# Fitting a minibinder to an acidic helix on an ASCH domain

This site mixes charge with grease. One target helix carries acidic side chains beside exposed hydrophobic ones, and a nearby loop offers polar backbone groups. A binder has to cover the nonpolar surface without stranding the polar groups around it.

The target is an ASCH domain-containing protein from Chlorobiaceae: MDFSEFVLAFHEQIKVGSIFRNPKKGDSTVMSVKNGKVRYKREESNFYISIEVLYQAYSTFIGRKMSTKDLKAYKPEIFDQNGTPPGHGCNTTFLLCVLVEMNLARSIEGKGVSGDPFFVIIDSY

The starting design is a 65-residue minibinder: QSLRDLLRELERRGPSGPRAARRLERFLSKGMSREQREDILRVIESHLAREAAASGASSSSRSSQ

In silico complex, binder last:
């Protein structure tokens, strides 16, 4: 889908108060969606990510496997706490959860370890 | 009126445009608040404007140097 369709689907399917079970530990809760930006809370910390960035990752990896490692390589300033400037690793799993909730991927797979990072297969549909 | 202009713009954007227009119509029929609708429309319109500027080309980015 294009960006306009993605934004509309996002607002239809992701609501303030939505709780995502992270694949390894803990929850992420959507706290606000305003001006194209999502604020979510994980373990007492607030994180921000734009819907446009979520779309850009989705669009780049459509029809393919997208892992947390792929995301860190794709935009380290968003997804990699070791990036320059540093991003946040929790944005990787948040994006995976969002795509599953929007039915753009079936489930999060992988064991979340070196050589088998968490991933989704993004539907090309 | 601006909503109809946006729907018309979306429908012109190839195969995915009509799906976006249908989602917008369906989304509005669910009774969302005026403020939420306006926020979503602003985000979409801002993106369409950036996309048009990018396709109209790199001259803007050179001038921002």
């Amino acid at each position: 889908m294009d960006f306009s369709e993605f934004v509309l689907a996002f607002h239809e399917q992701i609501k303030v108060g939505s709780i995502f079970r992270n694949p390894k530990k803990g929850d992420s809760t959507v706290m606000s969606v305003k001006n194209g930006k999502v604020r979510y809370k994980r373990e007492e910390s607030n994180f921000y990510i734009s819907i446009e960035v979520l779309y850009q990752a989705y669009s780049t990896f459509i029809g393919r496997k997208m892992s947390t490692k792929d995301l860190k390589a794709y935009k380290p300033e968003i997804f990699d706490q070791n990036g320059t400037p540093p991003g946040h690793g929790c944005n990787t799993t948040f994006l995976l959860c969002v795509l599953v909730e929007m039915n753009l991927a079936r489930s999060i797979e992988g064991k979340g370890v070196s050589g088998d990072p968490f991933f989704v297969i993004i539907d090309s549909y | 009126q601006s909503l109809r202009d946006l729907l018309r713009e979306l429908e012109r954007r190839g195969p995915s445009g009509p799906r976006a227009a249908r989602r917008l119509e369906r989304f509005l029929s669910k009774g969302m608040s005026r403020e939420q609708r306006e926020d979503i429309l602003r985000v979409i319109e801002s993106h369409l404007a950036r996309e048009a500027a990018a396709s109209g080309a790199s001259s803007s980015s050179r001038s921002s140097q």

Binder helix 2 faces target E5 and E12 with basic side chains, while helix 3 covers target F3, V7 and L8 and reaches the loop at target N35. All structures and outcomes here are computed predictions, with no experimental test behind them. Each trial mutates the reference, meaning the best design so far, and is compared with it. Residues belong to the binder unless labelled as the target's.

## Trial 1: F27V

F27, in helix 2, lies against target L8, H11 and E12. Would F27V tighten or loosen the grip on the target?

Neither, the prediction suggests, so the reference stays. Valine touches only target E12, and I44 loses target V7. The ring's extra contacts appear dispensable.

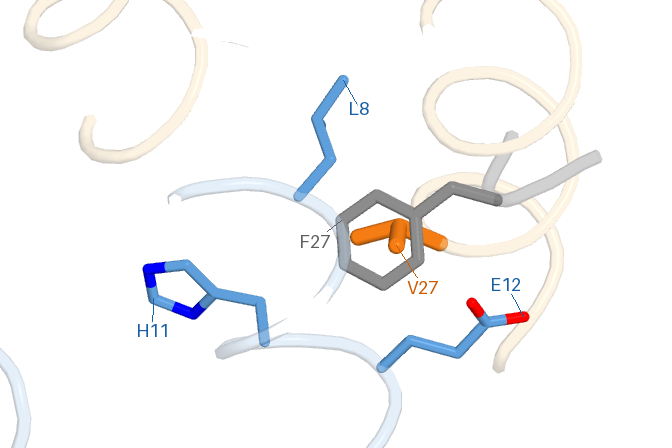
F27V with target L8, H11 and E12; close-ups show the old side chain in gray, the new in orange and target residues in blue. Throughout, dashed lines are the polar contacts of just the one model drawn; only those that persist from model to model count as bonds in the text.

## Trial 2: P18R and A57I

Neither P18 in helix 2 nor A57 in the tail has a steady target contact. Is the P18R/A57I variant predicted to be the better binder?

Yes, it is predicted better and becomes the reference. Neither new residue engages the target, so contacts do not explain the gain, and neither mutation can be credited alone.

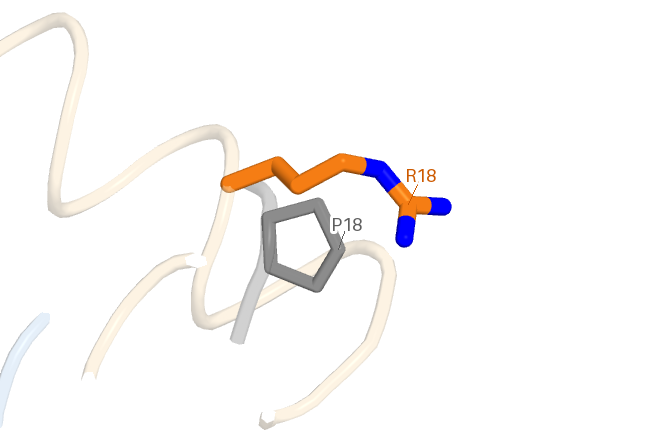
P18R, with no target residue near enough to draw.

## Trial 3: R13K and A20E

R13 in helix 1 grazes target D2, and A20 in helix 2 nestles against target S4 and E5. Does the R13K/A20E variant enhance binding?

No, it sharply reduces predicted binding. The binder cannot be placed reliably, leaving its new contacts unknown. A glutamate beside target E5 plausibly causes repulsion, though R13K may contribute.

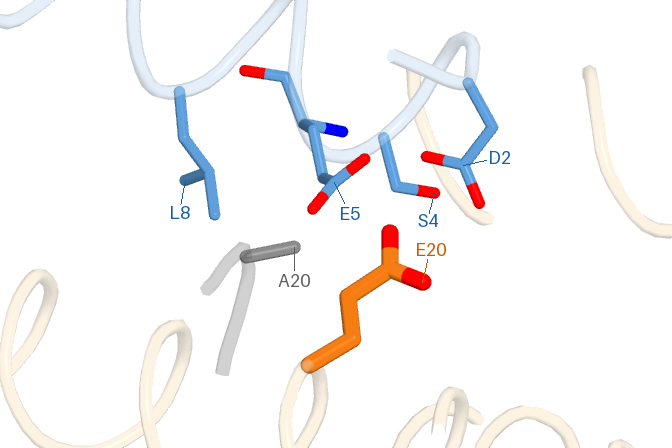
A20E with target D2, S4, E5 and L8.

## Trial 4: F27V

With R18 and I57 in place, F27 still touches target L8, H11 and E12. Should we expect F27V to boost binding here?

Yes, a boost is predicted, and V27 is kept. Valine again touches only target E12, but S16 regains a hydrogen bond to target D2 and I44 regains target S4. The smaller residue may let the helices settle better in this background.

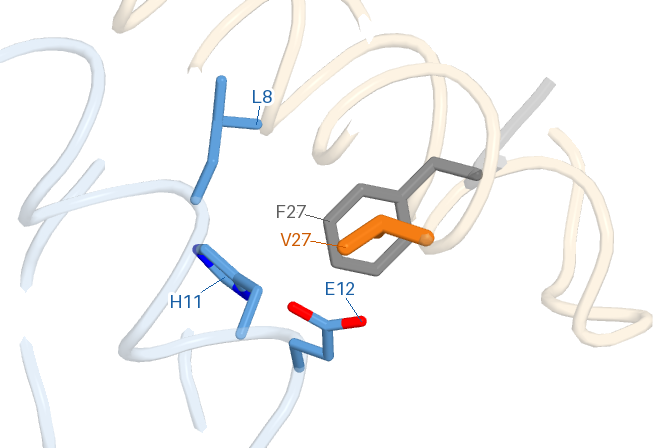
F27V beside target L8, H11 and E12.

## Trial 5: L10Q and D39H

L10 in helix 1 brushes target S4. D39 in helix 3 rests on target K34 and hydrogen-bonds to the backbone of target N35. Would L10Q with D39H tighten or loosen the grip?

Loosen it greatly, by prediction. Yet Q10 hydrogen-bonds to target S4, and H39 keeps the backbone bond while touching target V33, K34 and N35. Contacts increase elsewhere too, so they do not explain the decline.

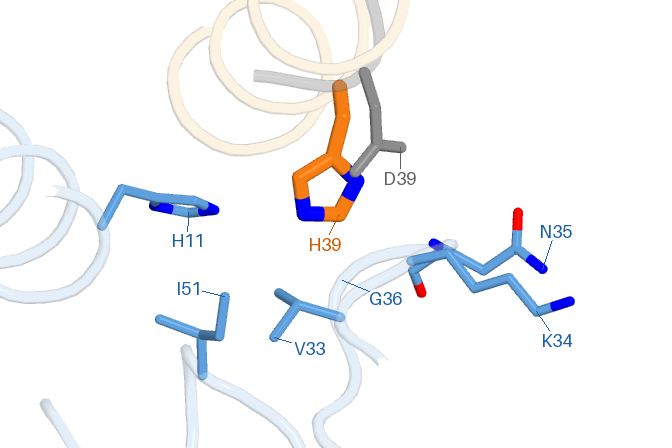
D39H with target H11, V33, K34, N35, G36 and I51.

## Trial 6: M32I

M32, in the loop between helices 2 and 3, makes no lasting target contact. Is the M32I variant predicted to be the better binder?

Yes, predicted better, and I32 joins the reference. It also stays off the target, while R26 gains packing against target E12 and K30 approaches the like-charged target K15. The benefit may come indirectly, through the positioning of helix 2.

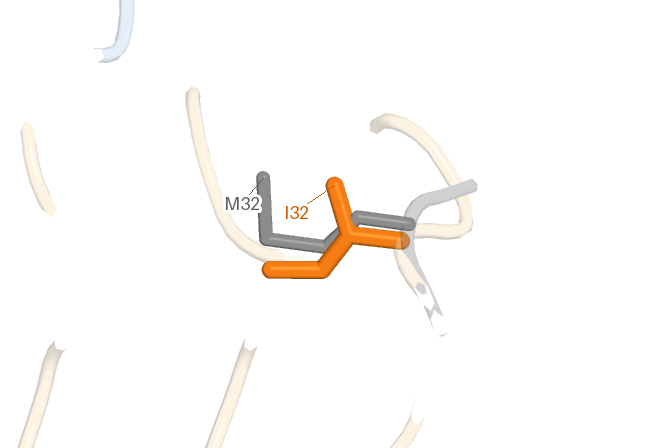
M32I, with no target residue within drawing range.

## Trial 7: D39Y

D39 meets target K34 and the backbone of target N35. Does the D39Y variant enhance binding?

No, it reduces modelled binding. Tyrosine spreads over target V7, H11, N35 and G36 without the backbone hydrogen bond, and S16 loses its bonds to target E5 and the target D2 backbone. Broader packing seems a poor exchange for these polar links.

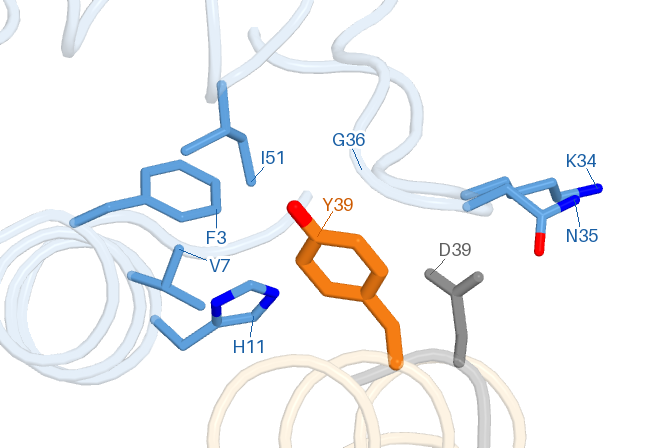
D39Y with target F3, V7, H11, K34, N35, G36 and I51.

## Trial 8: L24G and Q36L

L24 in helix 2 leans on target L8, and Q36 in helix 3 hydrogen-bonds to target H11. Should we expect L24G with Q36L to boost binding?

Yes, a boost is expected, and both carry forward. The new residues only skim those partners, but L7 now meets target L8, L10 meets target S4, and R23 forms a salt bridge with target E5. Helix 1 may be settling closer, although the two mutations' shares cannot be separated.

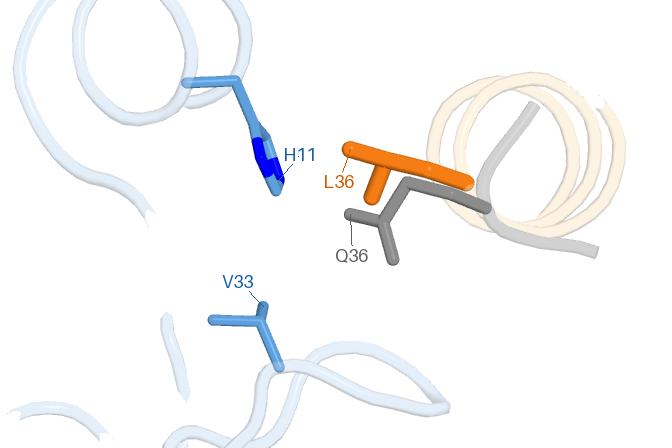
Q36L with target H11 and V33.

## Trial 9: A20L and D39Y

A20 now touches only target E5, while D39 holds target K34 and N35. Would A20L with D39Y tighten or loosen the grip?

Loosen it by a wide predicted margin. L20 reaches target S4, E5 and L8, and Y39 touches target V7, N35 and G36 without the backbone bond. The binder shifts, and L7, L10 and S16 lose contacts, suggesting that the added bulk disturbs its seating.

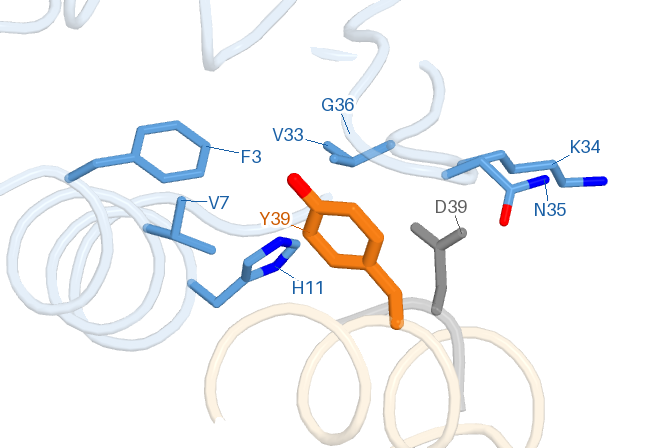
D39Y with target F3, V7, H11 and V33 through G36.

## Trial 10: A20L

A20 sets its methyl group against target E5. Is the variant with A20L alone predicted to be the better binder?

No, predicted worse. Leucine adds target S4 and L8, but L10 and L7 lose those same partners, and S16 loses its bond to target D2. The larger side chain seems to gain contacts at its neighbours' expense.

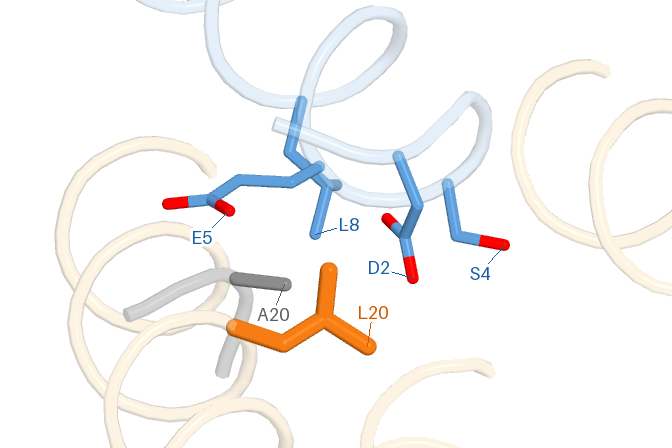
A20L with target D2, S4, E5 and L8.

## Trial 11: D39Y

D39 retains its hold on target K34 and the target N35 backbone. Does D39Y alone enhance binding in this reference?

No, computed binding falls. Tyrosine lies against target N35 and G36 with no backbone hydrogen bond, and V43 loses target V7. Each mutation from trial 9 is thus unfavorable by itself.

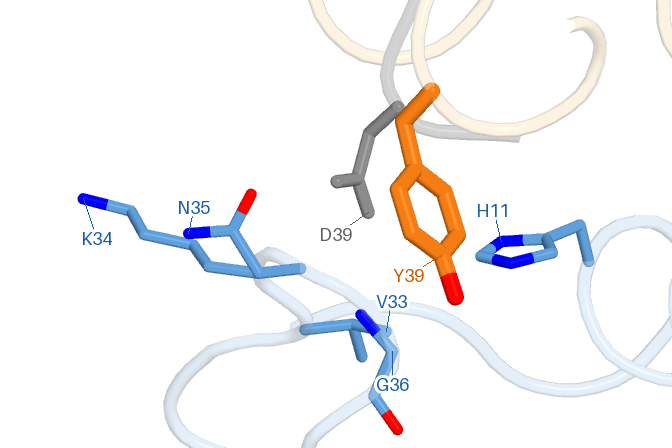
D39Y with target H11 and V33 through G36.

## Trial 12: D39Y and S58T

D39 touches target K34 and N35, whereas S58 in the tail has no regular partner. Should we expect D39Y with S58T to boost binding?

No, expect a decline. Y39 meets target V7, N35 and G36, T58 stays unengaged, and R50 loses its salt bridge to target E52. The missing backbone bond at position 39 is again a plausible cause.

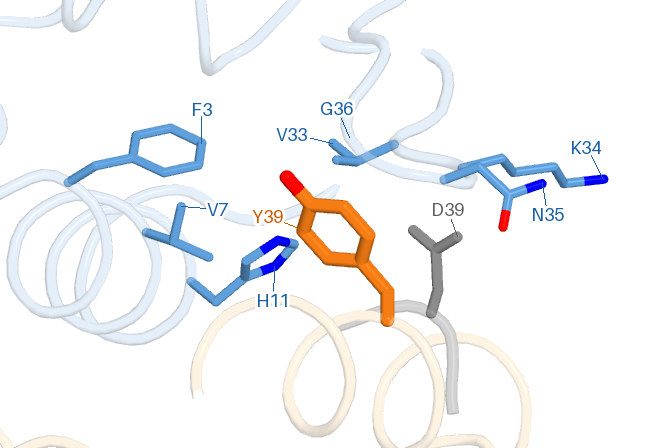
D39Y among target F3, V7, H11 and V33 through G36.

## Trial 13: E38Q

E38, in helix 3, has no steady contact with the target. Would E38Q tighten or loosen the grip?

Neither, likely: the predictions are similar, and the reference stands. Glutamine finds no partner either, so this charge seems to matter little.

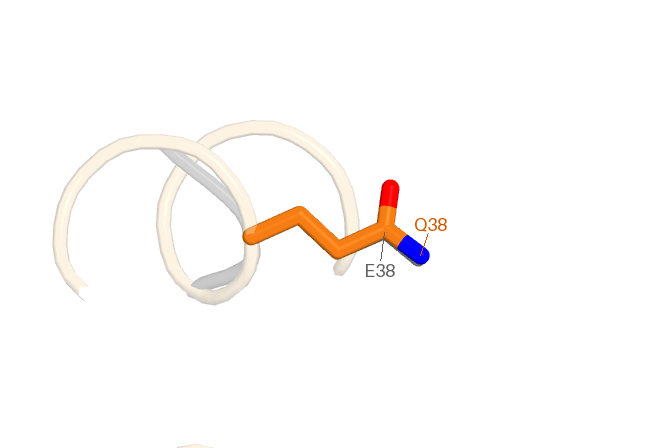
E38Q, with no target residue close enough to show.

## Trial 14: S59L

S59 lies in the tail, without a consistent target partner. Is the S59L variant predicted to be the better binder?

No, predicted comparable, so S59 stays. Leucine also remains off the interface, apparently with no target surface to cover.

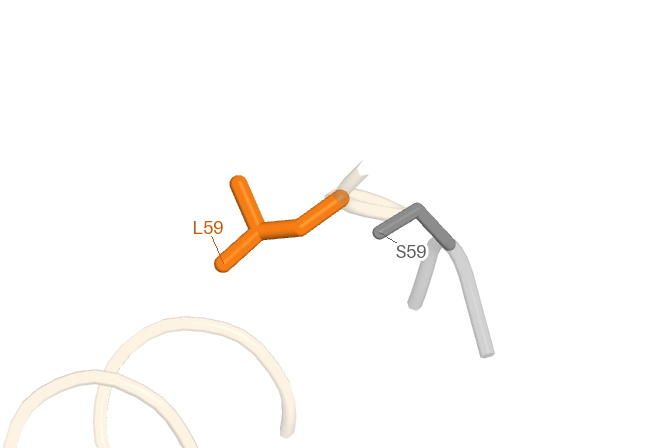
S59L, with the old binder laid onto the new pose and no target residue near enough to draw.

## Trial 15: R26H and D39A

R26 in helix 2 forms a salt bridge with target E12, and D39 engages target K34 and N35. Does the R26H/D39A variant enhance binding?

No, it greatly reduces predicted binding. H26 still touches target E12 but offers a hydrogen bond in place of the salt bridge, and A39 lets go of the target. Either loss, or both, could be responsible.

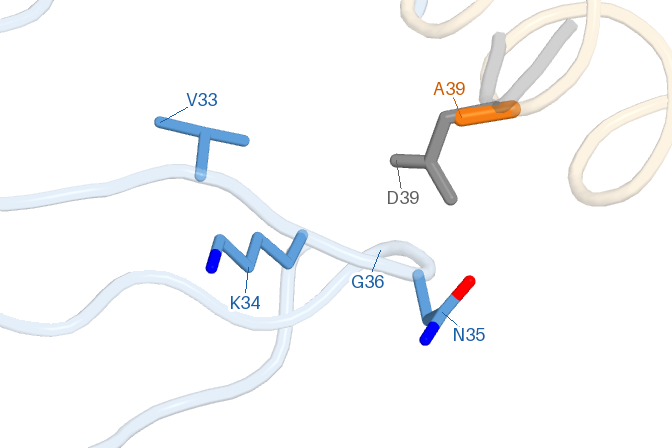
D39A with target V33, K34, N35 and G36.

## Trial 16: L10Q and R42K

L10 rests against target S4, and R42 in helix 3 just reaches target N35. Should we expect L10Q with R42K to boost binding?

No, expect a decline. Q10 only grazes target S4, while K42 keeps a marginal contact with target N35. Weaker helix 1 packing may be the cause, but L10Q is never tried alone.

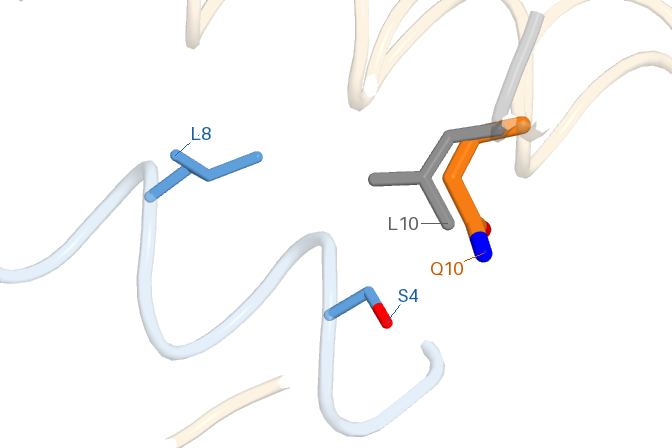
L10Q with target S4 and L8.

## Trial 17: S46A

S46, in helix 3, makes no sustained target contact. Would S46A tighten or loosen the grip?

Neither, as modelled, and the reference is unchanged. Alanine is equally uninvolved, suggesting that the serine hydroxyl adds little.

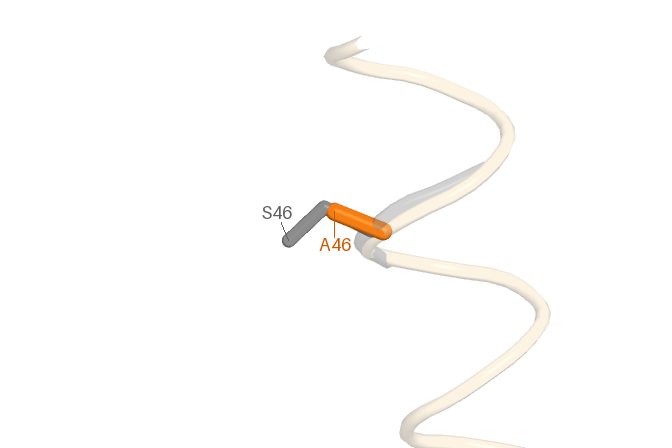
S46A, with no target residue in drawing range.

## Trial 18: L7F

L7, in helix 1, sits against target L8. Is the L7F variant predicted to be the better binder?

No, predicted worse. Phenylalanine fails to keep that contact, and I44 loses target S4. Both side chains are hydrophobic, so the ring's shape is probably the poorer fit.

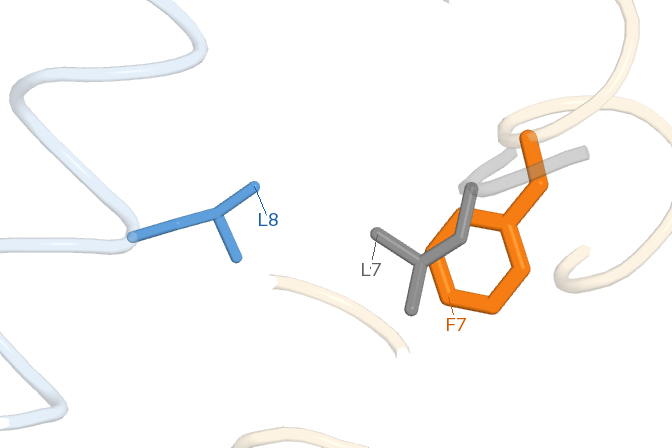
L7F with target L8.

## Trial 19: R19N

R19, in helix 2, lies along target E5 and forms a salt bridge with it. Does the R19N variant enhance binding?

No, predicted binding is about the same, and R19 stays. Asparagine touches target E5 without the salt bridge, a loss perhaps cushioned by R23, which pairs with the same glutamate.

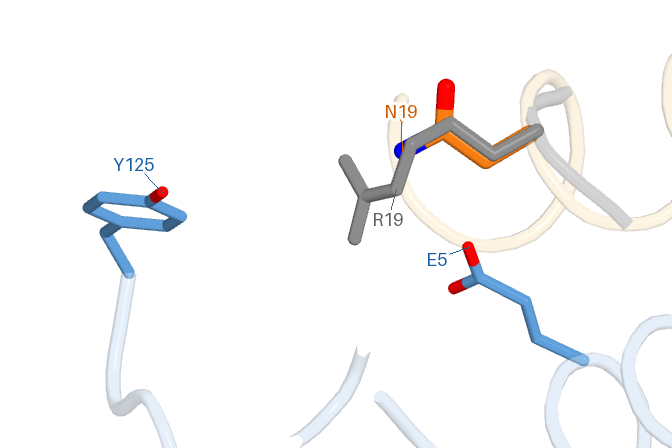
R19N with target E5 and Y125.

## What this target wants from a binder

The best design is the reference from trial 8, carrying P18R, L24G, F27V, M32I, Q36L and A57I. It is predicted to bind far better than the start, with a confidently modelled interface.

Its sequence is: QSLRDLLRELERRGPSGRRAARRGERVLSKGISRELREDILRVIESHLAREAAASGISSSSRSSQ

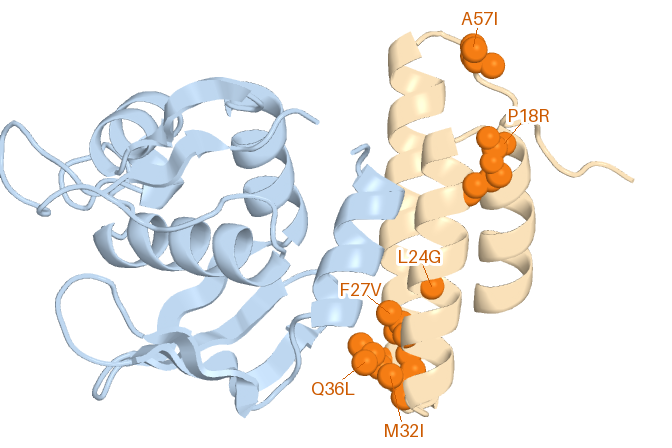
The final complex, with the target pale blue, the binder pale orange and side chains that differ from the start as orange spheres.

The predictions favor a basic face on helix 2, where R23 pairs with target E5 and E12 and R26 with target E12. S16 and K30 add hydrogen bonds, while the charge of R19 appears optional. Small side chains suit this helix too: alanine at position 20 and, depending on background, valine at 27.

Hydrophobic cover comes from I40 on target H11, and from V43 and I44 across target F3, V7 and L8. H47 touches target F3 and R50 pairs with target E52, though none of these five binder positions is varied. In helix 1, the predictions favor leucine at 7 and, less certainly, at 10. At position 39 they favor aspartate, bonded to the target N35 backbone beside the positive target K34; every variant replacing it fares worse.

The predictions argue against bulk at position 20, probably acid there too, and aromatic rings at 7 or 39. They also caution against chasing contacts, since several larger side chains touch more of the target while the design as a whole does worse.